# Mutating a minibinder against a DUF6916 domain-containing protein

Target, a DUF6916 domain-containing protein from a Verrucomicrobiota bacterium: MLDLATVRREQFAVCLDQDFEIIFTDGVLPVKLVEAKRWGPDQPPNIRQPFTITFRGESNLRLPQSTYKMRNPNLGEMDIFLVQIAADANSSTFEAVFNTRRSQRNTKKRTPL

Starting minibinder: RQRVLLYEDPDKPEEAIEVEADATIERDGDVLVVSLIVPRPGKPPRTAAFQTPAPDPDEDVPDYVVQSGGFLYEVELRLN

Computed backbone of the complex, before any changes:
Amino acid sequence: MLDLATVRREQFAVCLDQDFEIIFTDGVLPVKLVEAKRWGPDQPPNIRQPFTITFRGESNLRLPQSTYKMRNPNLGEMDIFLVQIAADANSSTFEAVFNTRRSQRNTKKRTPL
Amino acid sequence: RQRVLLYEDPDKPEEAIEVEADATIERDGDVLVVSLIVPRPGKPPRTAAFQTPAPDPDEDVPDYVVQSGGFLYEVELRLN
């Protein structure tokens, strides 16, 4: 089981364009990892840099946002919270967003709350 | 309800809108899952969600910055 509290973008980045499966009790749905992108301000090396991974599936997929069990041959099993952010004639798009450990604003953002 | 600053263009922070959003905060083992339904004036609401390492049991949930779907959110987690 992949530890999502500590996983880093680079672990997903080596799996770009690979198939992942979303696992249900009665079957699996294939999706493909198409993006693993860092965002936000640079973090010190001991703090996880925030990142987002994006999956693409078939155009007729509709999934509520929830935590799903997924697997990939290189990463094994993982529980990932997915949000469907798009669906069009060609594909469906799902996003999982990973924030920093004990998130805080390490440097003042250009626009604080 | 949570106070959210929503940036449609992060390079123009003065154009951020401030809205109140509903948030769900759930702990799933060693991770905290935060999801938001963020209203937008005159536009469909945006949904943003992320997972983060859970804080220690005696720590407050901090404020967060998150980028999702091309938008940037600054979220003040408050209990009303």
């Amino acid at each position: 089981m992949l530890d999502l509290a500590t996983v880093r973008r680079e672990q997903f980045a080596v799996c770009l364009d690979q198939d992942f499966e979303i696992i249900f009790t009665d079957g699996v749905l294939p999706v493909k990892l198409v993006e693993a992108k860092r965002w936000g301000p640079d973090q010190p090396p001991n703090i996880r840099q925030p990142f987002t991974i994006t999956f693409r599936g078939e155009s007729n997929l509709r999934l509520p946002q929830s935590t799903y069990k997924m697997r990939n041959p290189n990463l094994g099993e993982m529980d990932i919270f997915l949000v469907q952010i798009a669906a069009d004639a060609n594909s469906s798009t799902f996003e999982a967003v990973f924030n920093t450990r004990r998130s805080q604003r390490n440097t003042k953002k250009r626009t604080p709350l | 309800r949570q106070r959210v600053l929503l940036y449609e263009d992060p390079d123009k922070p003065e154009e951020a809108i401030e809205v109140e959003a509903d948030a769900t905060i759930e702990r799933d083992g060693d991770v905290l899952v935060v999801s938001l339904i963020v209203p937008r004036p005159g536009k469909p609401p945006r949904t943003a969600a992320f997972q983060t390492p859970a804080p220690d049991p005696d720590e407050d949930v901090p404020d967060y910055v998150v980028q999702s779907g091309g938008f940037l959110y600054e979220v003040e987690l408050r209990l009303n």

None of these binders was made or assayed, so every structure and binding effect described is a prediction.

## 1. D30N/T52S

The binder mutations D30N/T52S raised predicted affinity over the starting design, and this variant became the baseline for comparison and further mutation. Loop residue D30 had only grazed target A5, whereas N30 rested against it and hydrogen-bonded to target D3, which suits an amide better than another acid. On strand 4, S52 hydrogen-bonded to the target backbone at N99, where T52 had used T100. The binder also repositioned, bringing its D63 and Y64 against the target's N99–R102 loop. Neither mutation could be credited alone.

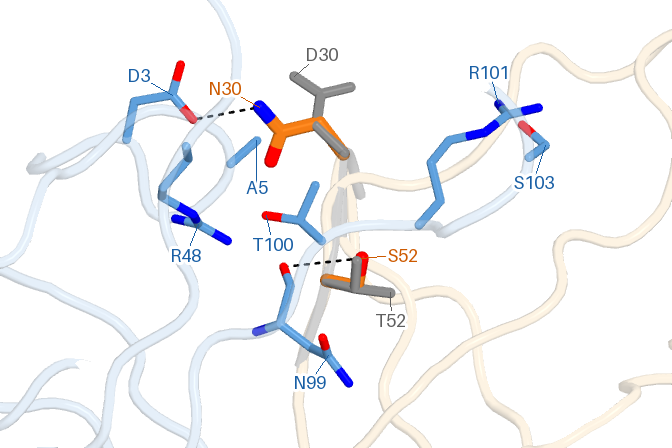
D30N/T52S near target D3, A5, N99 and T100, with old side chains gray, new ones orange and target residues blue. Here and below, any dashes link polar atoms that lie close in one sampled model; some don't hold up in repeat predictions, and the text doesn't count them.

## 2. V65L

With V65L, predicted affinity was essentially unchanged, and the baseline stood. On strand 5, leucine kept valine's backbone hydrogen bond to target N99 and its contact with R102. It also reached target P41, without evident benefit.

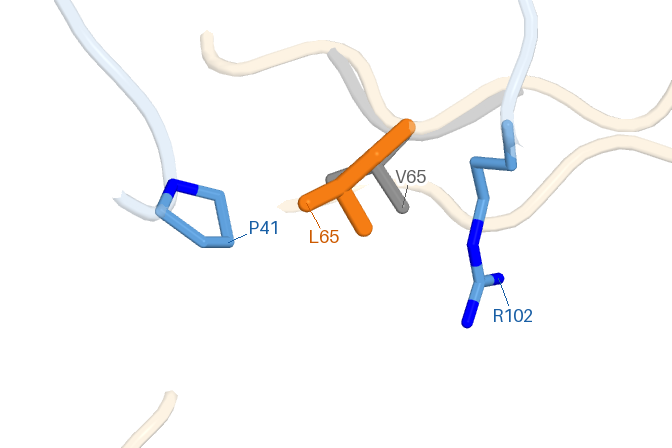
V65L with target P41 and R102.

## 3. N30S/F50W

N30S/F50W left predicted affinity about level and was not kept. S30 retained the hydrogen bond to target D3 but lost contact with A5. On strand 4, W50 lay against target V97 and N99 as phenylalanine had, suggesting room for a larger aromatic ring.

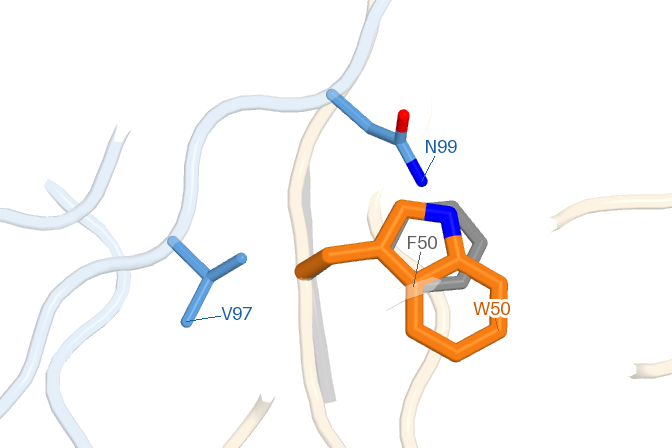
F50W with target V97 and N99.

## 4. P53Y

Predicted affinity was far lower with P53Y, which was discarded. Proline, on strand 4, had rested against target A5, but the variant could not be placed reliably on the target. Tyrosine may have been too bulky, or proline's backbone constraint may have mattered.

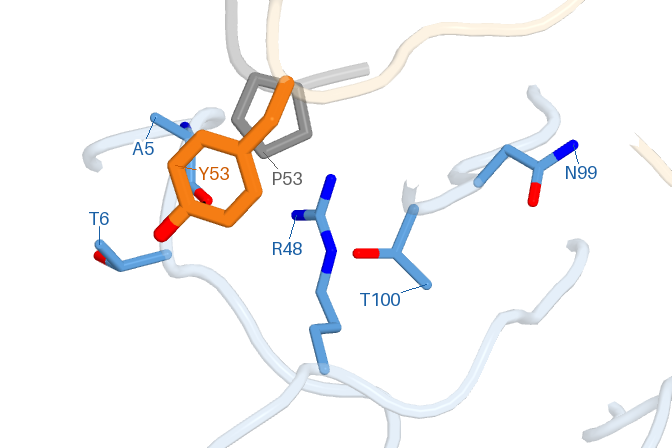
P53Y near target A5, R48 and N99.

## 5. F50P/P55S

F50P/P55S was rejected, with much lower predicted affinity. F50 had covered target V97 and N99, while loop residue P55 only brushed R101. No dependable binding arrangement emerged. Proline lacks a backbone NH and could have distorted strand 4, although its effect was not isolated.

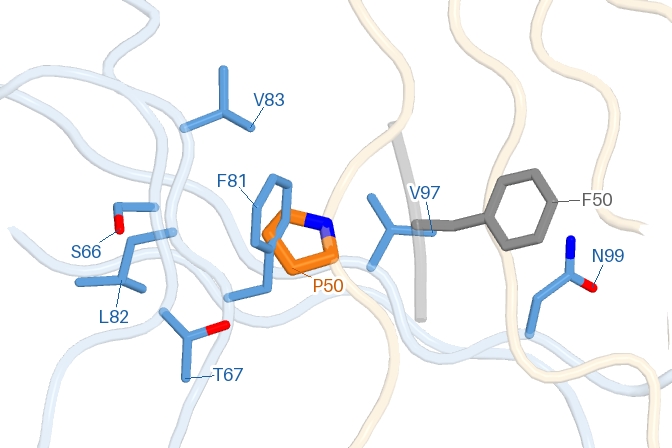
F50P laid onto the earlier design's pose, near target F81, V97 and N99.

## 6. F50H

F50H lowered predicted affinity and was dropped. Histidine still touched target V97 and N99, but the binder moved, and its S52 and D63 lost hydrogen bonds to the target's N99–R102 loop. A smaller, more polar ring probably suited nonpolar V97 less well.

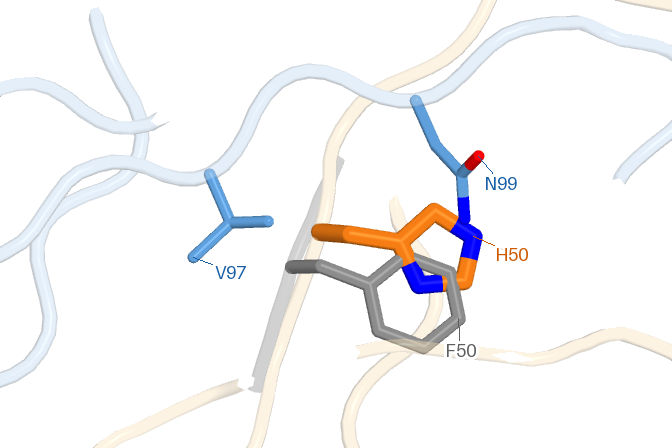
F50H with target V97 and N99.

## 7. S35I

S35I made no appreciable difference to predicted affinity, so serine stayed. This strand 3 position exchanged a hydrogen bond to target Q65 for nonpolar contact with target F81, apparently an even trade.

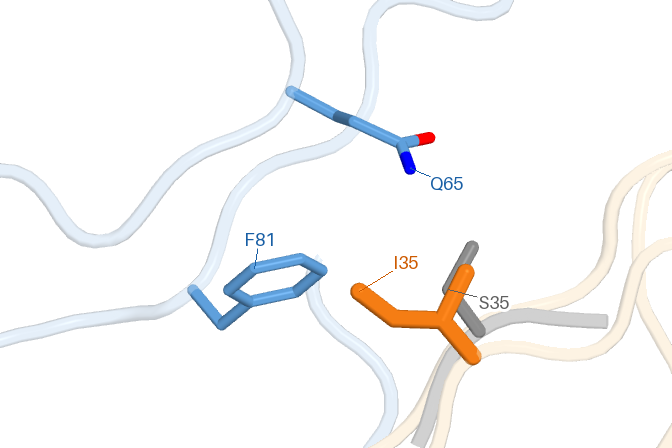
S35I with target Q65 and F81.

## 8. F50E

For F50E, predicted affinity fell steeply, and the baseline was retained. No trustworthy complex was obtained. Replacing the ring beside target V97 with a carboxylate would remove nonpolar contact and might partly bury a charge.

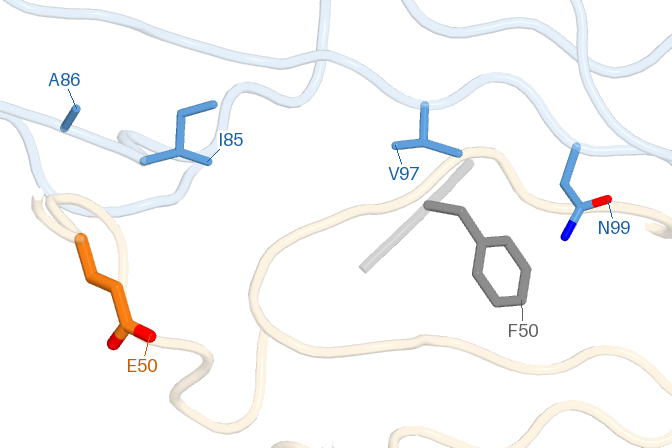
F50E laid onto the earlier design's pose, near target V97 and N99.

## 9. V33A/P53F

V33A/P53F gave far lower predicted affinity and was set aside. V33, on strand 3, had contacted target F81, and P53 had contacted A5; the variant's placement was too uncertain to read new contacts. The result resembled P53Y, though either mutation might have contributed.

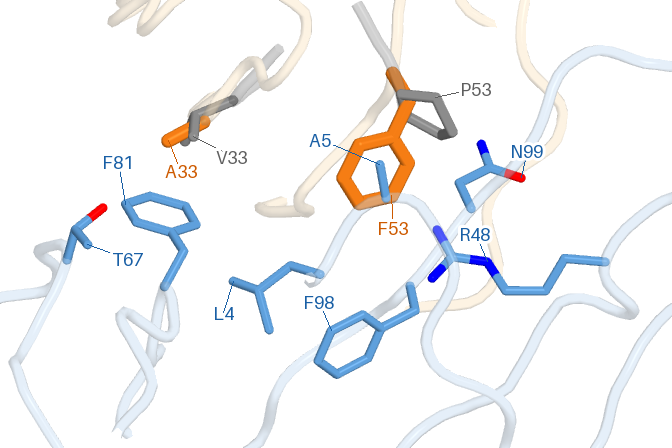
V33A/P53F near target A5, R48 and F81.

## 10. Q51A

Predicted affinity was lower for Q51A, so glutamine remained. Alanine preserved strand 4's backbone pairing with target V97 and N99, but lost glutamine's hydrogen bond to the backbone of target F81 and its contact with F98. Binder S52 and D63 also lost hydrogen bonds. The side chain therefore seemed to add anchoring beyond the strand pairing.

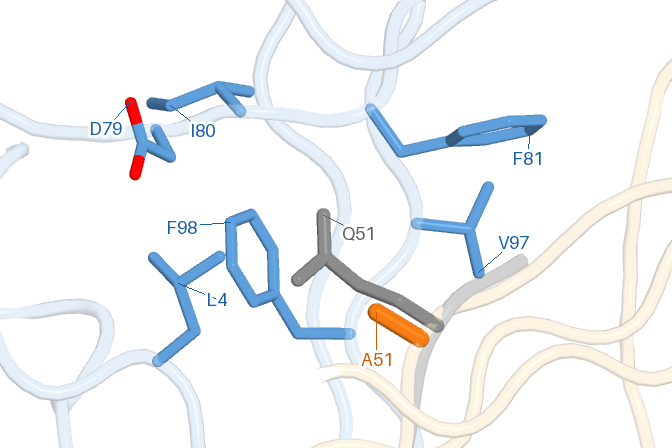
Q51A near target F81, V97 and F98.

## 11. N30D/V33A

N30D/V33A had about the baseline's predicted affinity and was not adopted. D30 gave up the hydrogen bond to target D3 and most contact with A5, while A33 still reached target F81. This tolerance pointed to P53F as the likelier cause of the loss in variant 9, and suggested that N30 was not essential.

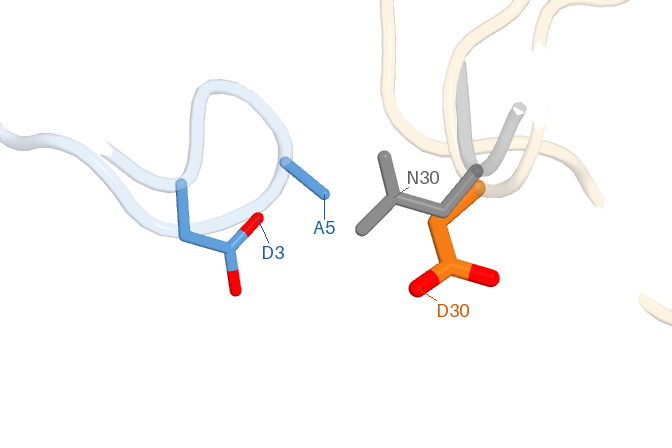
N30D with target D3 and A5.

## 12. V33M/F50Y

The V33M/F50Y variant had lower predicted affinity and was passed over. M33 maintained contact with target F81, while Y50 touched V97 but no longer N99. Binder S52 and D63 again lost hydrogen bonds. Tyrosine's hydroxyl may have fitted poorly, but methionine could share responsibility.

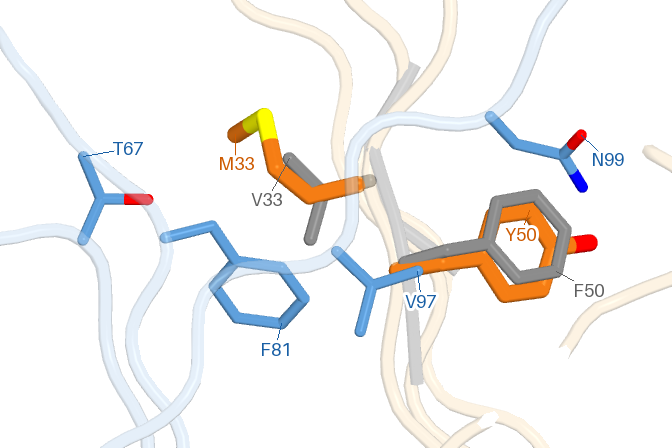
V33M/F50Y with target F81, V97 and N99.

## 13. F50T

F50T reduced predicted affinity, leaving the baseline in place. Threonine retained target V97 but lost N99, and the binder settled differently, without the hydrogen bonds from its S35, S52 and D63. Although threonine favors strands, it was probably too small and polar to replace the ring.

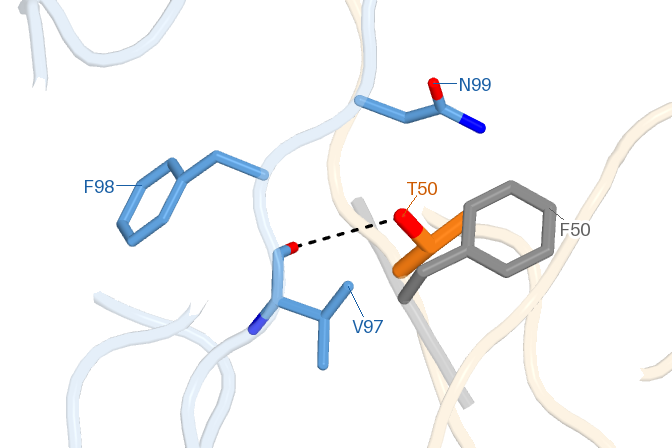
F50T near target V97, F98 and N99.

## 14. S52E/Q67L

Much lower predicted affinity ruled out S52E/Q67L. S52 had sat against target N99, and Q67, on strand 5, against target W39. The variant had no convincing bound structure. A long, charged glutamate may have crowded the paired strand, but Q67L could not be excluded as the cause.

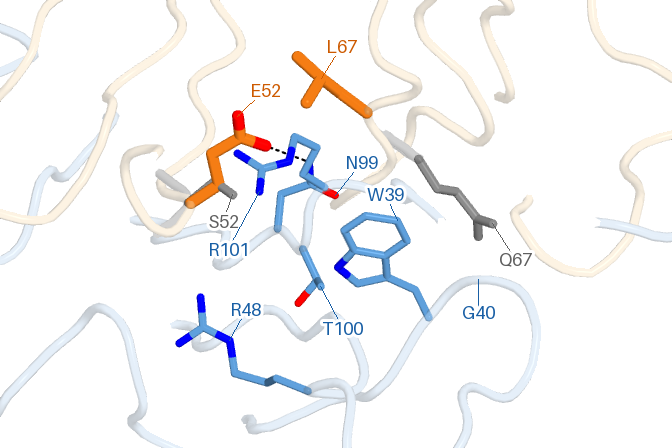
S52E/Q67L near target W39, N99 and R101.

## 15. P62L

Predicted affinity was higher with P62L, which became the baseline. Leucine, on strand 5, lay against target R101 just as proline had. Elsewhere, binder S52 lost its hydrogen bond to target N99, V66 its contact with W39, and E74 its salt bridge to R102. These contacts did not explain the gain; leucine may simply have suited the strand better.

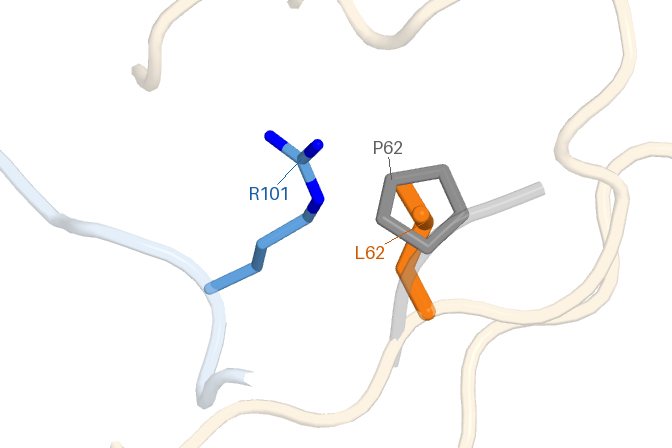
P62L with target R101.

## 16. S52N/P53L

S52N/P53L lowered predicted affinity relative to the new baseline and was not retained. N52 hydrogen-bonded to target N99 and L53 still touched A5, but binder N30 lost contact with A5 and Y64 with N99. Larger side chains may have displaced these neighbors, though the mutations' separate effects were unknown.

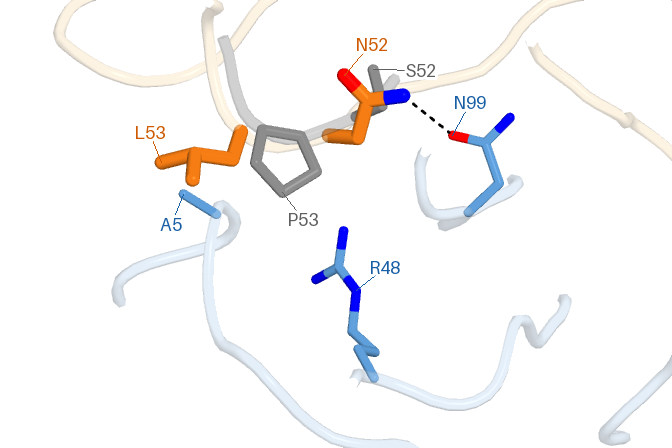
S52N/P53L with target A5, R48 and N99.

## 17. E59D/Q67R

E59D/Q67R gave higher predicted affinity and was carried forward as the baseline. In its loop, D59 preserved the salt bridge to target R101. R67 took glutamine's place against target W39, where a cation could interact favorably with the aromatic ring. Binder E74 regained its salt bridge to target R102, while S68 lost a hydrogen bond to E95. The gain could not be assigned to either mutation.

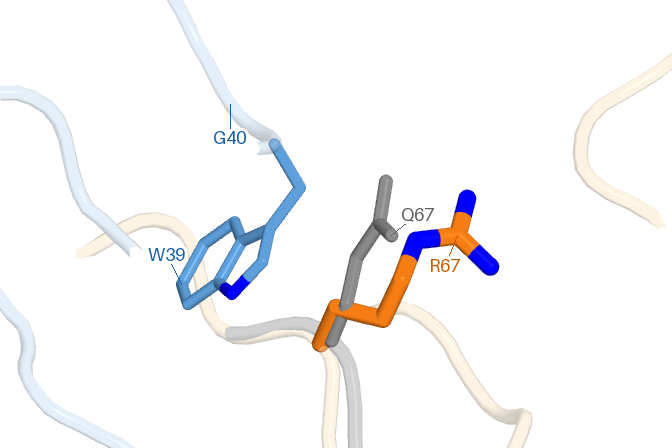
Q67R with target W39 and G40.

## 18. V65L

On this baseline, V65L raised predicted affinity and was kept. Leucine maintained the backbone hydrogen bond to target N99 and contact with R102, but lost the contact valine now made with P41. Binder D63 gained a salt bridge to target R102, a plausible source of the improvement. The same mutation had been neutral in variant 2, so its value appeared to depend on the intervening changes.

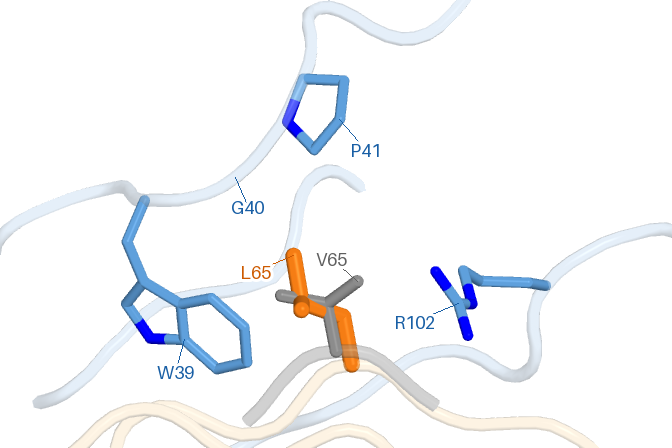
V65L near target P41 and R102.

## The final design and the target's preferences

The best design carried D30N/T52S/E59D/P62L/V65L/Q67R. Its interface was modelled with confidence, and its predicted affinity was far higher than that of the starting design.

Final minibinder: RQRVLLYEDPDKPEEAIEVEADATIERDGNVLVVSLIVPRPGKPPRTAAFQSPAPDPDDDVLDYLVRSGGFLYEVELRLN

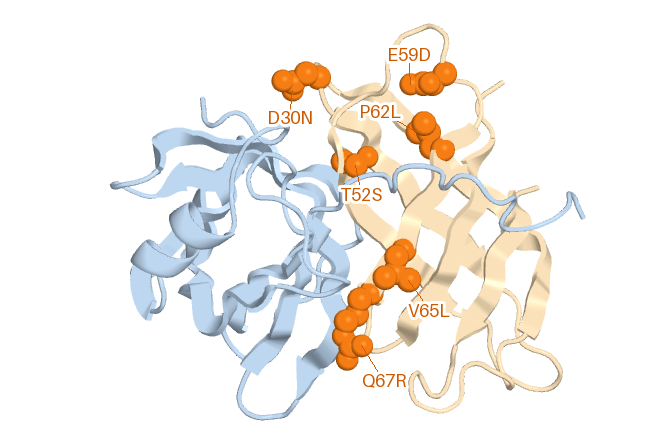
The final complex, with the target pale blue, the binder pale orange and side chains that differ from the start as orange spheres.

The predictions favored an interface built on binder strand 4, paired with the target backbone at V97 and N99. Position 50 called for a large, hydrophobic ring: phenylalanine, or apparently tryptophan. Glutamine at 51 added a hydrogen bond to the backbone of target F81. Small serine at 52 and proline at 53 fitted beside target N99 and A5, respectively.

Around this core, the target's basic loop was matched by acidic binder residues, with D59 meeting R101, and D63 and E74 meeting R102. Leucine was favored at binder position 62 and, in the final context, at 65. Arginine at 67, against target W39, accompanied a gain shared with E59D. Binder positions 30, 33 and 35 tolerated some substitution.

The predictions argued against smaller polar or acidic residues at binder position 50, truncation of Q51, and aromatic residues at 53. Proline or tyrosine at 50 and larger side chains at 52 also looked unfavorable, though these were seen only alongside other mutations.